# A nanobody against a Bacteroidota arsenate reductase

A tryptophan, followed directly by a proline, marks a helical patch on the surface of this arsenate reductase from Bacteroidota. Around it lie alanines, several charged side chains and a strand of aliphatic residues. A nanobody is modelled against this surface, and its substitutions are examined in turn. Nothing here has been assayed: all structures and effects on binding are computed predictions.

Target sequence: MILYGIPNCNTIKKTINWLQDHKIPFRFHNYKKEGIPLAKLKEWNKEAGWPAFFNKSSSTWKLQKKDITALTAARALAIMKENPSIIKRPILEYKGKLIVGYDEALFNKIFLTTKKETK

Starting nanobody: DVQLQASGGGSVQAGGSLRLSCVASQNVETFKMLGWYRQVPGSQRERVALIGYDGPSYAGSVEGRFTISRDNAKNSIYLQMNNLKPEDSAVYYCRAFKNIIYWGQGTQVTVSS

Modelled complex:
């Protein structure tokens, strides 16, 4: 499993602590150190759509003073490649699935449940 | 816990119209992306239409014929399908994205020549 984010983000620290407490192995992908390949952003866009992982509330985005509704997918991906702080965090890739954001109840369901559902 | 209930499928002759509906168990405004996918047996699910804060987007094969819409008051999304063709026959799934992808149960659309 791969965890994407920025190391000094409180939400990333909370995510790492949760994964370590439950002994879930992961590799941390640090956006600031490693950047993000455009191919990865294209893959995420195909699976979820770029608005799902574009942080329109980030200060980096707000400073550009551009209209987000006017962005093409290609332009949005290029902006995030050049400015990875605009990408939402955490992002987890687990068994070929994309998970965006910290949600402890969802993590319990995804990572800790091996029981068959009786519903 | 997100549940999606799709309906409105059926049989129609080519050139006809259908309207698919999908009701969410949560307020549809809480999702970052919503949409419709379709699947023919033996193939992967393919995107038909998505709607997010950037507006709707469509697969090229349905553009101009299909319209996705959202009704926040009814916690629903819709797919208006006009000028249907036999190649539009598939199981149609509604999909929502918040943190992960949630899928509804499929509704069958059959278009006869």

Residues are numbered sequentially along each chain, not by an antibody scheme. At the outset, the binder's CDR1 and CDR2 loops gather around target Trp50, Pro51 and Ala52, while CDR3 reaches from target Glu47 to the strand at Val100. Each mutant is made from, and compared with, the best design so far, called the parent.

## 1. Positions 99 and 101

With tyrosine in place of Asn99 and valine in place of Ile101, the modelled interface deteriorates. In the parent, Asn99 hydrogen-bonds to the backbone of target Val100, and Ile101 rests against target Glu47. The mutant cannot be placed reliably, and the effects of its substitutions cannot be separated.

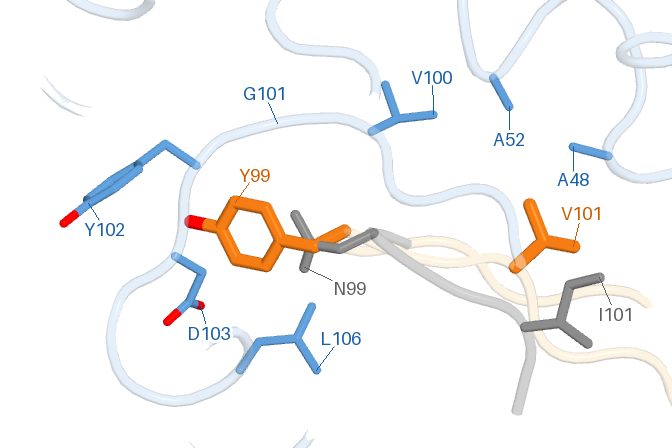
Tyrosine in place of Asn99 and valine in place of Ile101, near target Ala48, Val100 and Leu106, with old side chains gray, new ones orange and target residues blue. The close-ups each come from a single predicted structure, whose polar contacts are dashed; the description keeps to bonds found in a majority of the models.

## 2. Positions 32 and 54

Glutamate in place of Lys32, with leucine in place of Asp54, has a positive predicted effect. Lys32 holds a like charge close to target Lys88, whereas Glu32 forms a salt bridge with it. Leu54 keeps the aspartate's contacts with target Trp50 and Pro51 and adds Ile68, although binder Tyr53 gives up target Trp50 and Ile68. Relief of repulsion, a better match to a nonpolar patch, or both could account for the gain. This mutant becomes the parent.

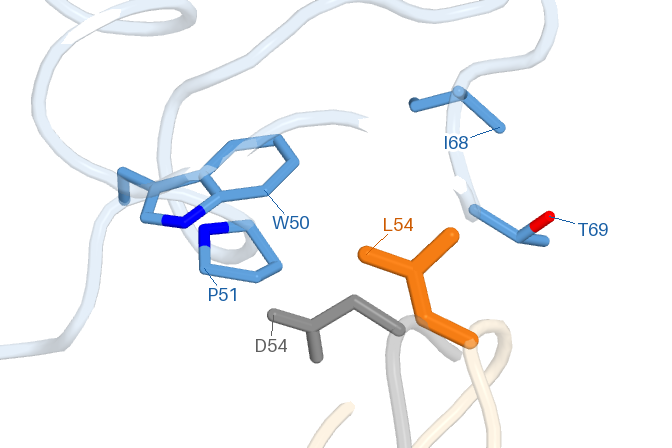
Leucine in place of Asp54, beside target Trp50, Pro51 and Ile68.

## 3. Position 99

Aspartate in place of Asn99 makes the modelled interface deteriorate sharply. No dependable pose emerges. The side chains are nearly the same size, but aspartate cannot donate a hydrogen bond to the backbone of target Val100, and its charge may be unwelcome near target Asp103.

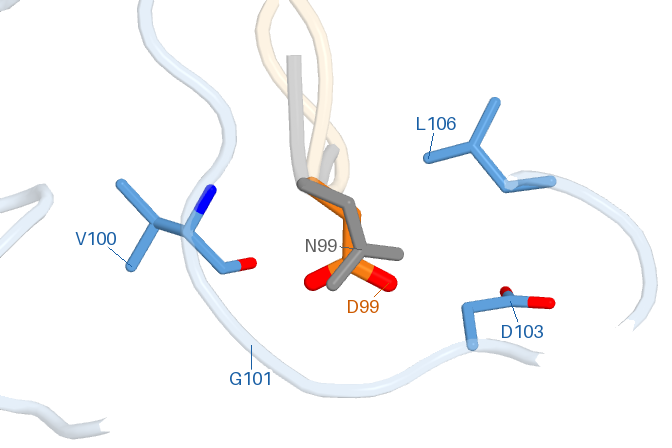
Aspartate in place of Asn99, laid onto the parent's pose near target Val100, Asp103 and Leu106.

## 4. Position 53

For proline in place of Tyr53, the predicted effect is strongly negative. The tyrosine hydrogen-bonds to the backbone of target Pro51 and lies against that residue and Lys56, while the mutant finds no settled position. Proline removes both the aromatic ring and the hydroxyl, and may also distort CDR2.

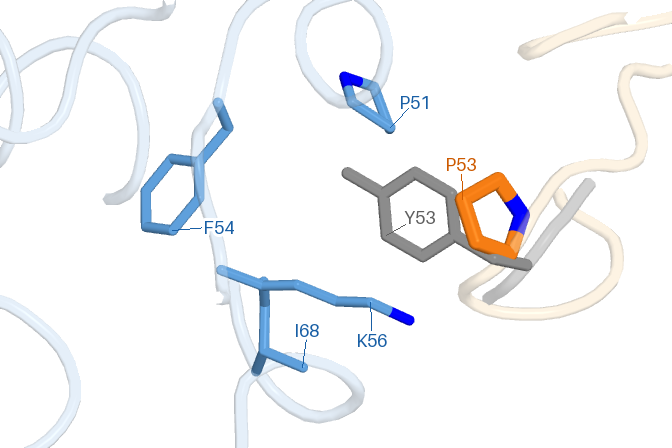
Proline in place of Tyr53, with target Pro51, Phe54 and Lys56.

## 5. Positions 32 and 33

This mutant carries leucine in place of Glu32 and asparagine in place of Met33, and its modelled interface deteriorates. The parent's Glu32 pairs with target Lys88, and its Met33 covers target Pro51 and Ala52. The new arrangement is uncertain, and either substitution could be responsible.

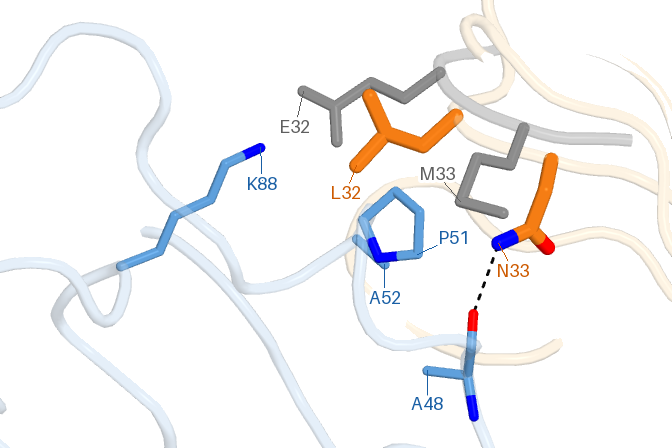
Leucine in place of Glu32 and asparagine in place of Met33, near target Pro51, Ala52 and Lys88.

## 6. Position 100

Glutamate in place of Ile100 has a large negative predicted effect. The isoleucine sits against target Ile99 and Leu106. The mutant yields no trustworthy pose, plausibly because a carboxylate would have to shed water to occupy this hydrocarbon surface.

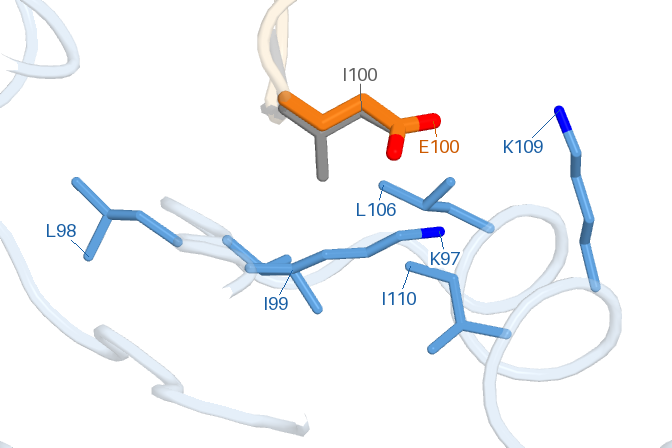
Glutamate in place of Ile100, among target Ile99, Leu106, Lys109 and Ile110.

## 7. Position 95

With tyrosine in place of Arg95, the modelled interface improves greatly. Both residues touch target Ala48 and hydrogen-bond to its backbone, so the local contacts do not explain the gain. Elsewhere, binder Arg47 acquires a hydrogen bond to the backbone of target Asn45. A neutral, fairly rigid ring may be easier to bury than a flexible cation. Tyr95 is carried forward.

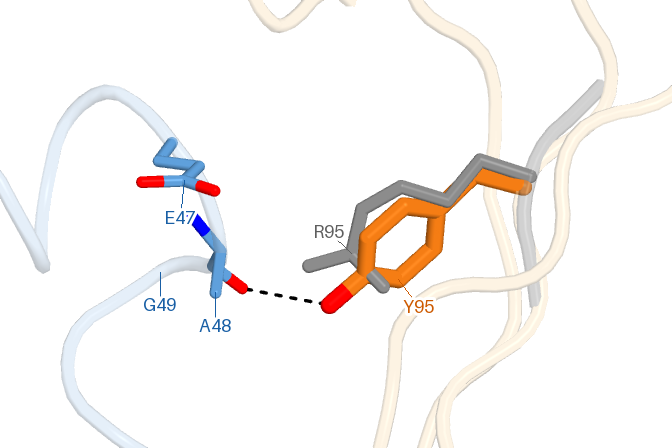
Tyrosine in place of Arg95, beside target Glu47, Ala48 and Gly49.

## 8. Position 99

The predicted effect of histidine in place of Asn99 is negative. Histidine preserves the hydrogen bonding to target Val100 and the contact with Leu106, and also reaches Asp103, but binder Asp1 loses a salt bridge to target Lys109. The larger side chain may fit less comfortably despite its added contact.

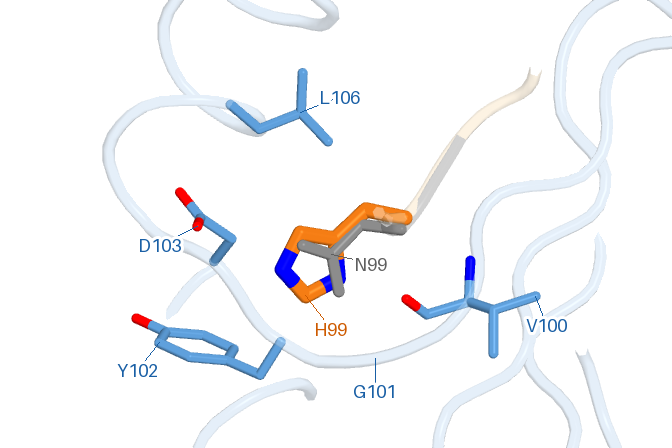
Histidine in place of Asn99, near target Val100, Asp103 and Leu106.

## 9. Positions 95 and 99

When arginine in place of Tyr95 accompanies histidine in place of Asn99, the modelled interface deteriorates. His99 behaves as in the preceding mutant. Arg95 bonds to the backbone of target Glu47 as well as Ala48, while binder Tyr37 loses its own bond to that glutamate's backbone. Restoring the arginine does not rescue the histidine.

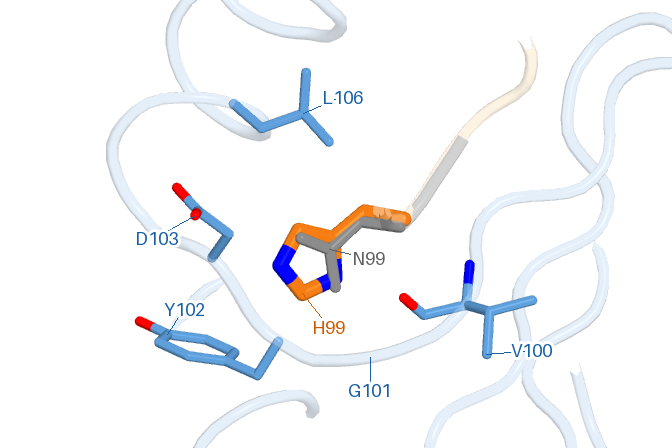
Histidine in place of Asn99 in the double mutant, with target Val100, Asp103 and Leu106.

## 10. Position 33

Taken alone, asparagine in place of Met33 has a strongly negative predicted effect. Methionine lies against target Pro51 and Ala52, whereas asparagine only grazes these residues and Ala48. The short, polar amide probably lacks both the reach and the nonpolar surface to cover them.

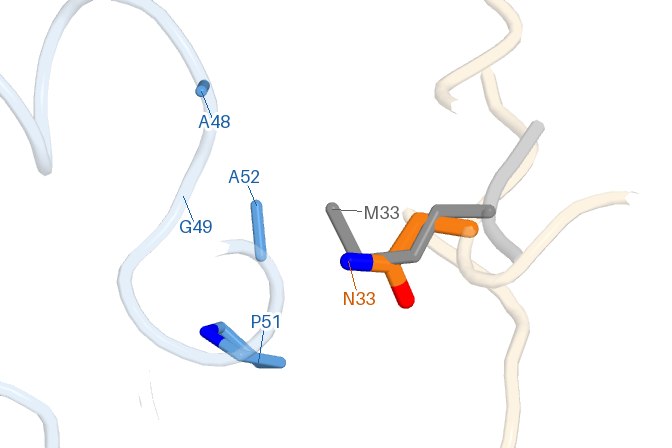
Asparagine in place of Met33, facing target Ala48, Pro51 and Ala52.

## 11. Position 101

Valine in place of Ile101 improves the modelled interface. The smaller side chain keeps contact with target Ala48 but leaves Glu47. Binder Arg47 and Tyr53 gain hydrogen bonds to the backbones of target Leu71 and Phe54, respectively, and binder Leu50 meets target Pro51. In exchange, binder Tyr37, Gln44 and Arg47 lose bonds to the target stretch from Asn45 to Glu47.

Trimming one carbon seems to let the nanobody settle differently. Val101 joins the parent, although it was part of the unfavorable first mutant: a pair's outcome need not hold for each member.

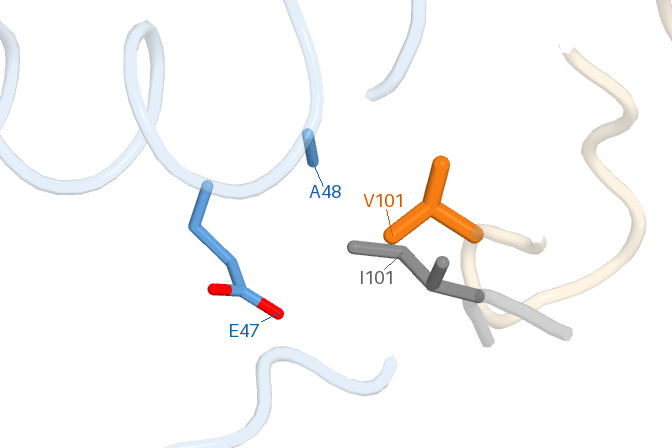
Valine in place of Ile101, next to target Glu47 and Ala48.

## 12. Positions 54 and 99

Phenylalanine in place of Leu54 and lysine in place of Asn99 together have a negative predicted effect. The new ring keeps the leucine's partners and adds target Phe54, whose backbone bond to binder Tyr53 disappears. Lys99 retains the main-chain pairing with target Val100 and touches Asp103, but lacks the asparagine's additional bond to that valine. Either loss may outweigh the new packing.

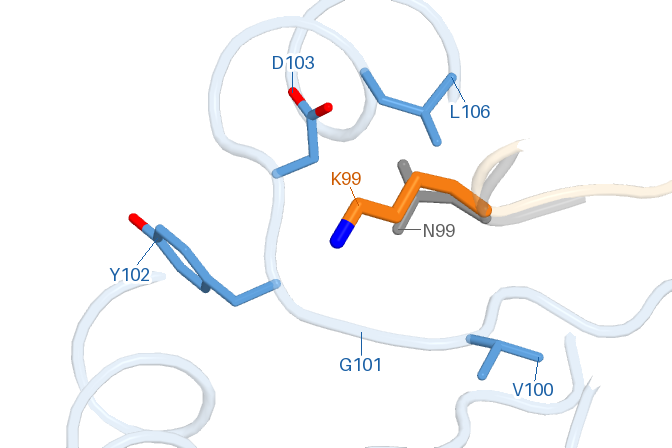
Lysine in place of Asn99, near target Val100, Asp103 and Leu106.

## 13. Positions 32 and 100

With proline in place of Glu32 and serine in place of Ile100, the modelled interface deteriorates severely. The side chains that meet target Lys88, Ile99 and Leu106 are gone, and the binder's placement is unresolved. Loss of the isoleucine's nonpolar bulk would agree with mutant 6, but the proline may contribute.

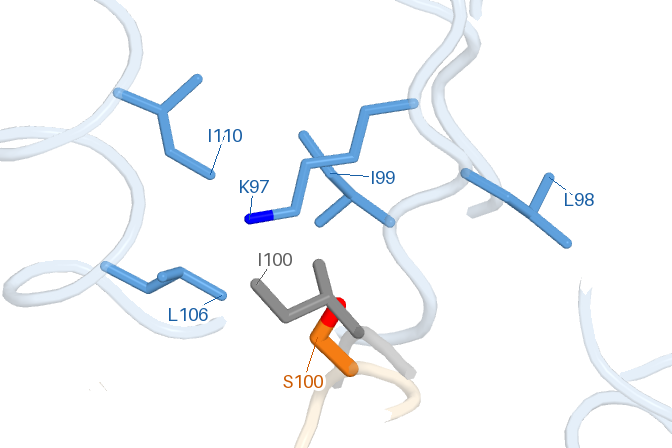
Serine in place of Ile100, facing target Ile99, Leu106 and Ile110.

## 14. Positions 53 and 97

For tryptophan in place of Tyr53 with leucine in place of Phe97, the predicted effect is strongly negative. The parent's Tyr53 bonds to the backbone of target Phe54 and Lys56, and its Phe97 spans target Ala52 and Val100. Tryptophan lacks the hydroxyl and leucine the broad, flat ring, but without a reliable pose the cause remains open.

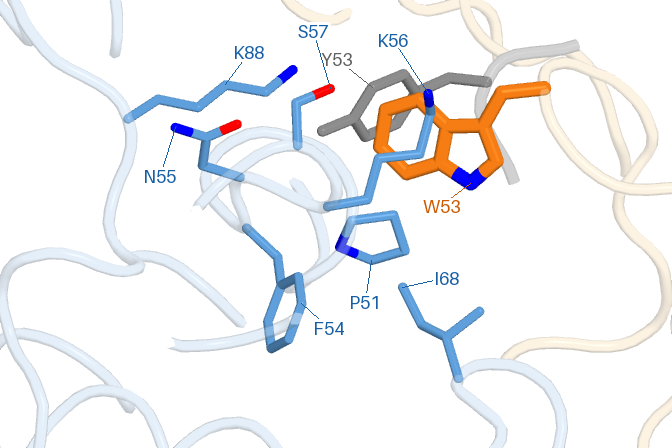
Tryptophan in place of Tyr53, among target Pro51, Phe54, Lys56 and Lys88.

## 15. Positions 53 and 99

Glutamate in place of Tyr53, combined with tyrosine in place of Asn99, makes the modelled interface deteriorate. Glu53 loses the tyrosine's hydrogen bonds and merely brushes target Lys56, while binder Leu54 slips off target Trp50 and Pro51. Tyr99 gains contact with target Gly101 and Asp103 but keeps only the main-chain bond to Val100. Both loops are disturbed, so neither substitution can be singled out.

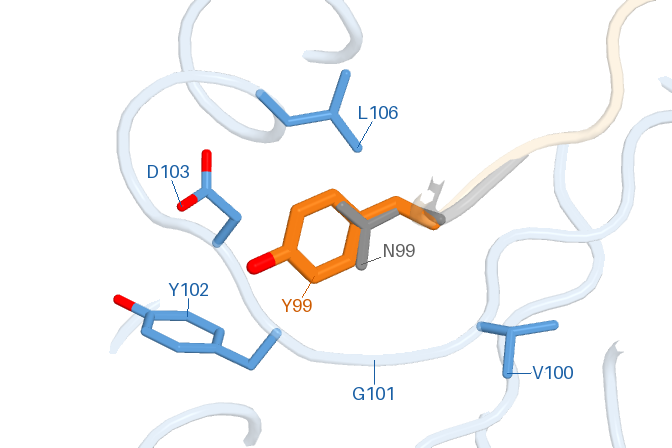
Tyrosine in place of Asn99, alongside target Val100, Gly101, Asp103 and Leu106.

## 16. Positions 53 and 95

Arginine in place of Tyr53 and asparagine in place of Tyr95 produce a large negative predicted effect. Arg53 finds no lasting partner, perhaps because target Lys56 and Lys88 repel it, and Asn95 scarcely reaches target Ala48. Binder Met33 and Leu54 also lose some packing. New framework contacts with target Asn45 and Thr69 do not compensate.

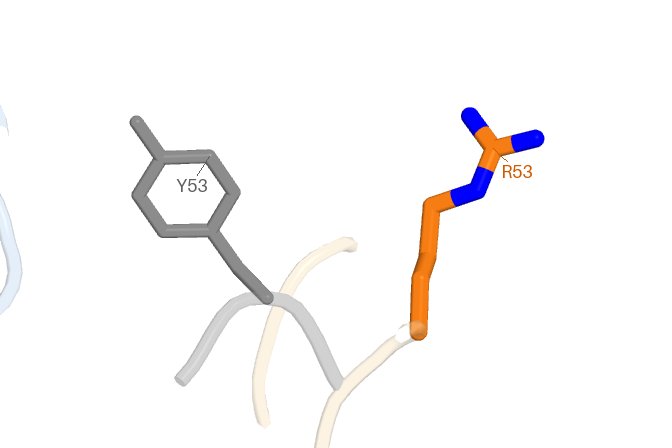
Arginine in place of Tyr53, with the parent laid onto the new pose and no target residue near enough to draw.

## 17. Positions 50 and 97

With serine in place of Leu50 and leucine in place of Phe97, the modelled interface deteriorates steeply. Both substitutions shrink nonpolar side chains that cover target Pro51, Ala52 or Val100, and no convincing pose remains. Leu97 also appears in mutant 14, which casts suspicion on it without isolating its effect.

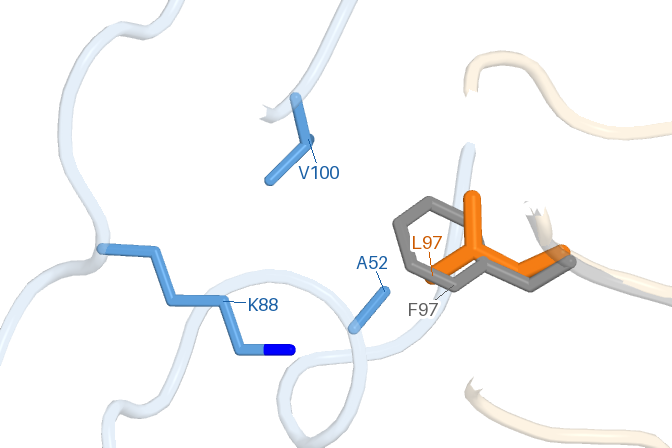
Leucine in place of Phe97, near target Ala52, Lys88 and Val100.

## 18. Position 32

Aspartate in place of Glu32 leaves the modelled interface about as good as before. The shorter acid loses the salt bridge to target Lys88 and makes no persistent contact, and binder Met33 loses touch with target Ala52. The bridge therefore seems dispensable, and the gain in mutant 2 may owe more to removing the lysine or adding the leucine. The parent keeps Glu32.

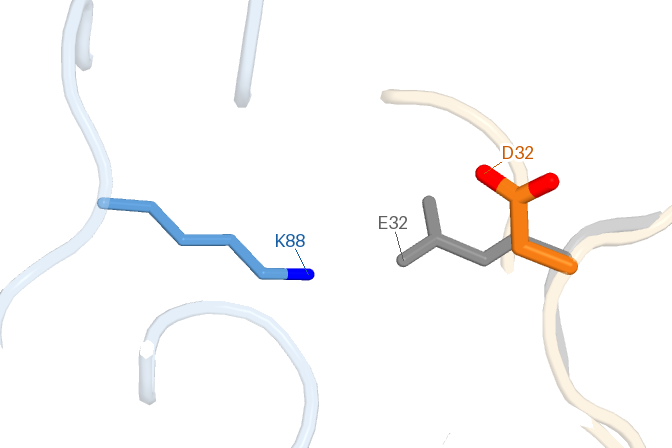
Aspartate in place of Glu32, with target Lys88.

## What the target asks of a binder

The best design overall is mutant 11: DVQLQASGGGSVQAGGSLRLSCVASQNVETFEMLGWYRQVPGSQRERVALIGYLGPSYAGSVEGRFTISRDNAKNSIYLQMNNLKPEDSAVYYCYAFKNIVYWGQGTQVTVSS

It carries glutamate in place of Lys32, leucine in place of Asp54, tyrosine in place of Arg95 and valine in place of Ile101. Its interface is predicted with confidence and improves greatly on the starting model.

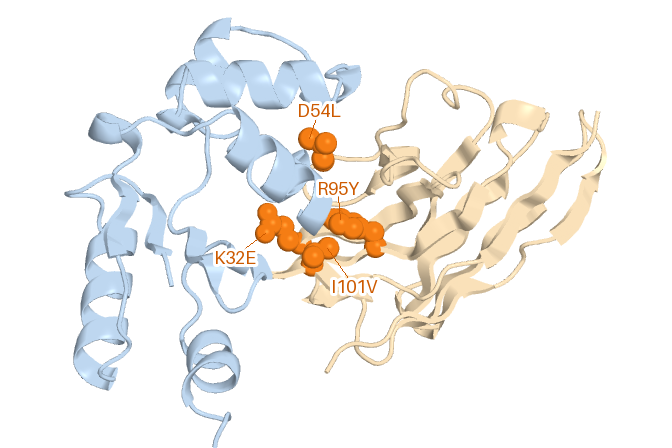
The final complex, with the target pale blue, the binder pale orange and the side chains that differ from the start as orange spheres.

The predictions favor nonpolar cover for the target's Trp50, Pro51 and Ala52, supplied by binder Met33, Leu50, Leu54 and Phe97, and for the target's Ile99 and Leu106, supplied by binder Ile100. Single substitutions support this at binder positions 33 and 100, while the evidence for the others comes from pairs. Beside target Ala48, tyrosine is preferred to arginine at binder position 95, and valine to isoleucine at 101.

The favored hydrogen bonds go to the target's backbone. Binder Tyr53 addresses the loop at target Phe54 and Lys56, and binder Asn99 offers a small, neutral amide to the strand at target Val100. Every mutant that replaces either fares worse in the models. At binder position 32, near target Lys88, either acid serves.

The predictions argue against a negative charge at binder position 99 or 100, a bulkier residue at 99, a short polar one at 33, and giving up backbone hydrogen bonds merely to touch more of the target.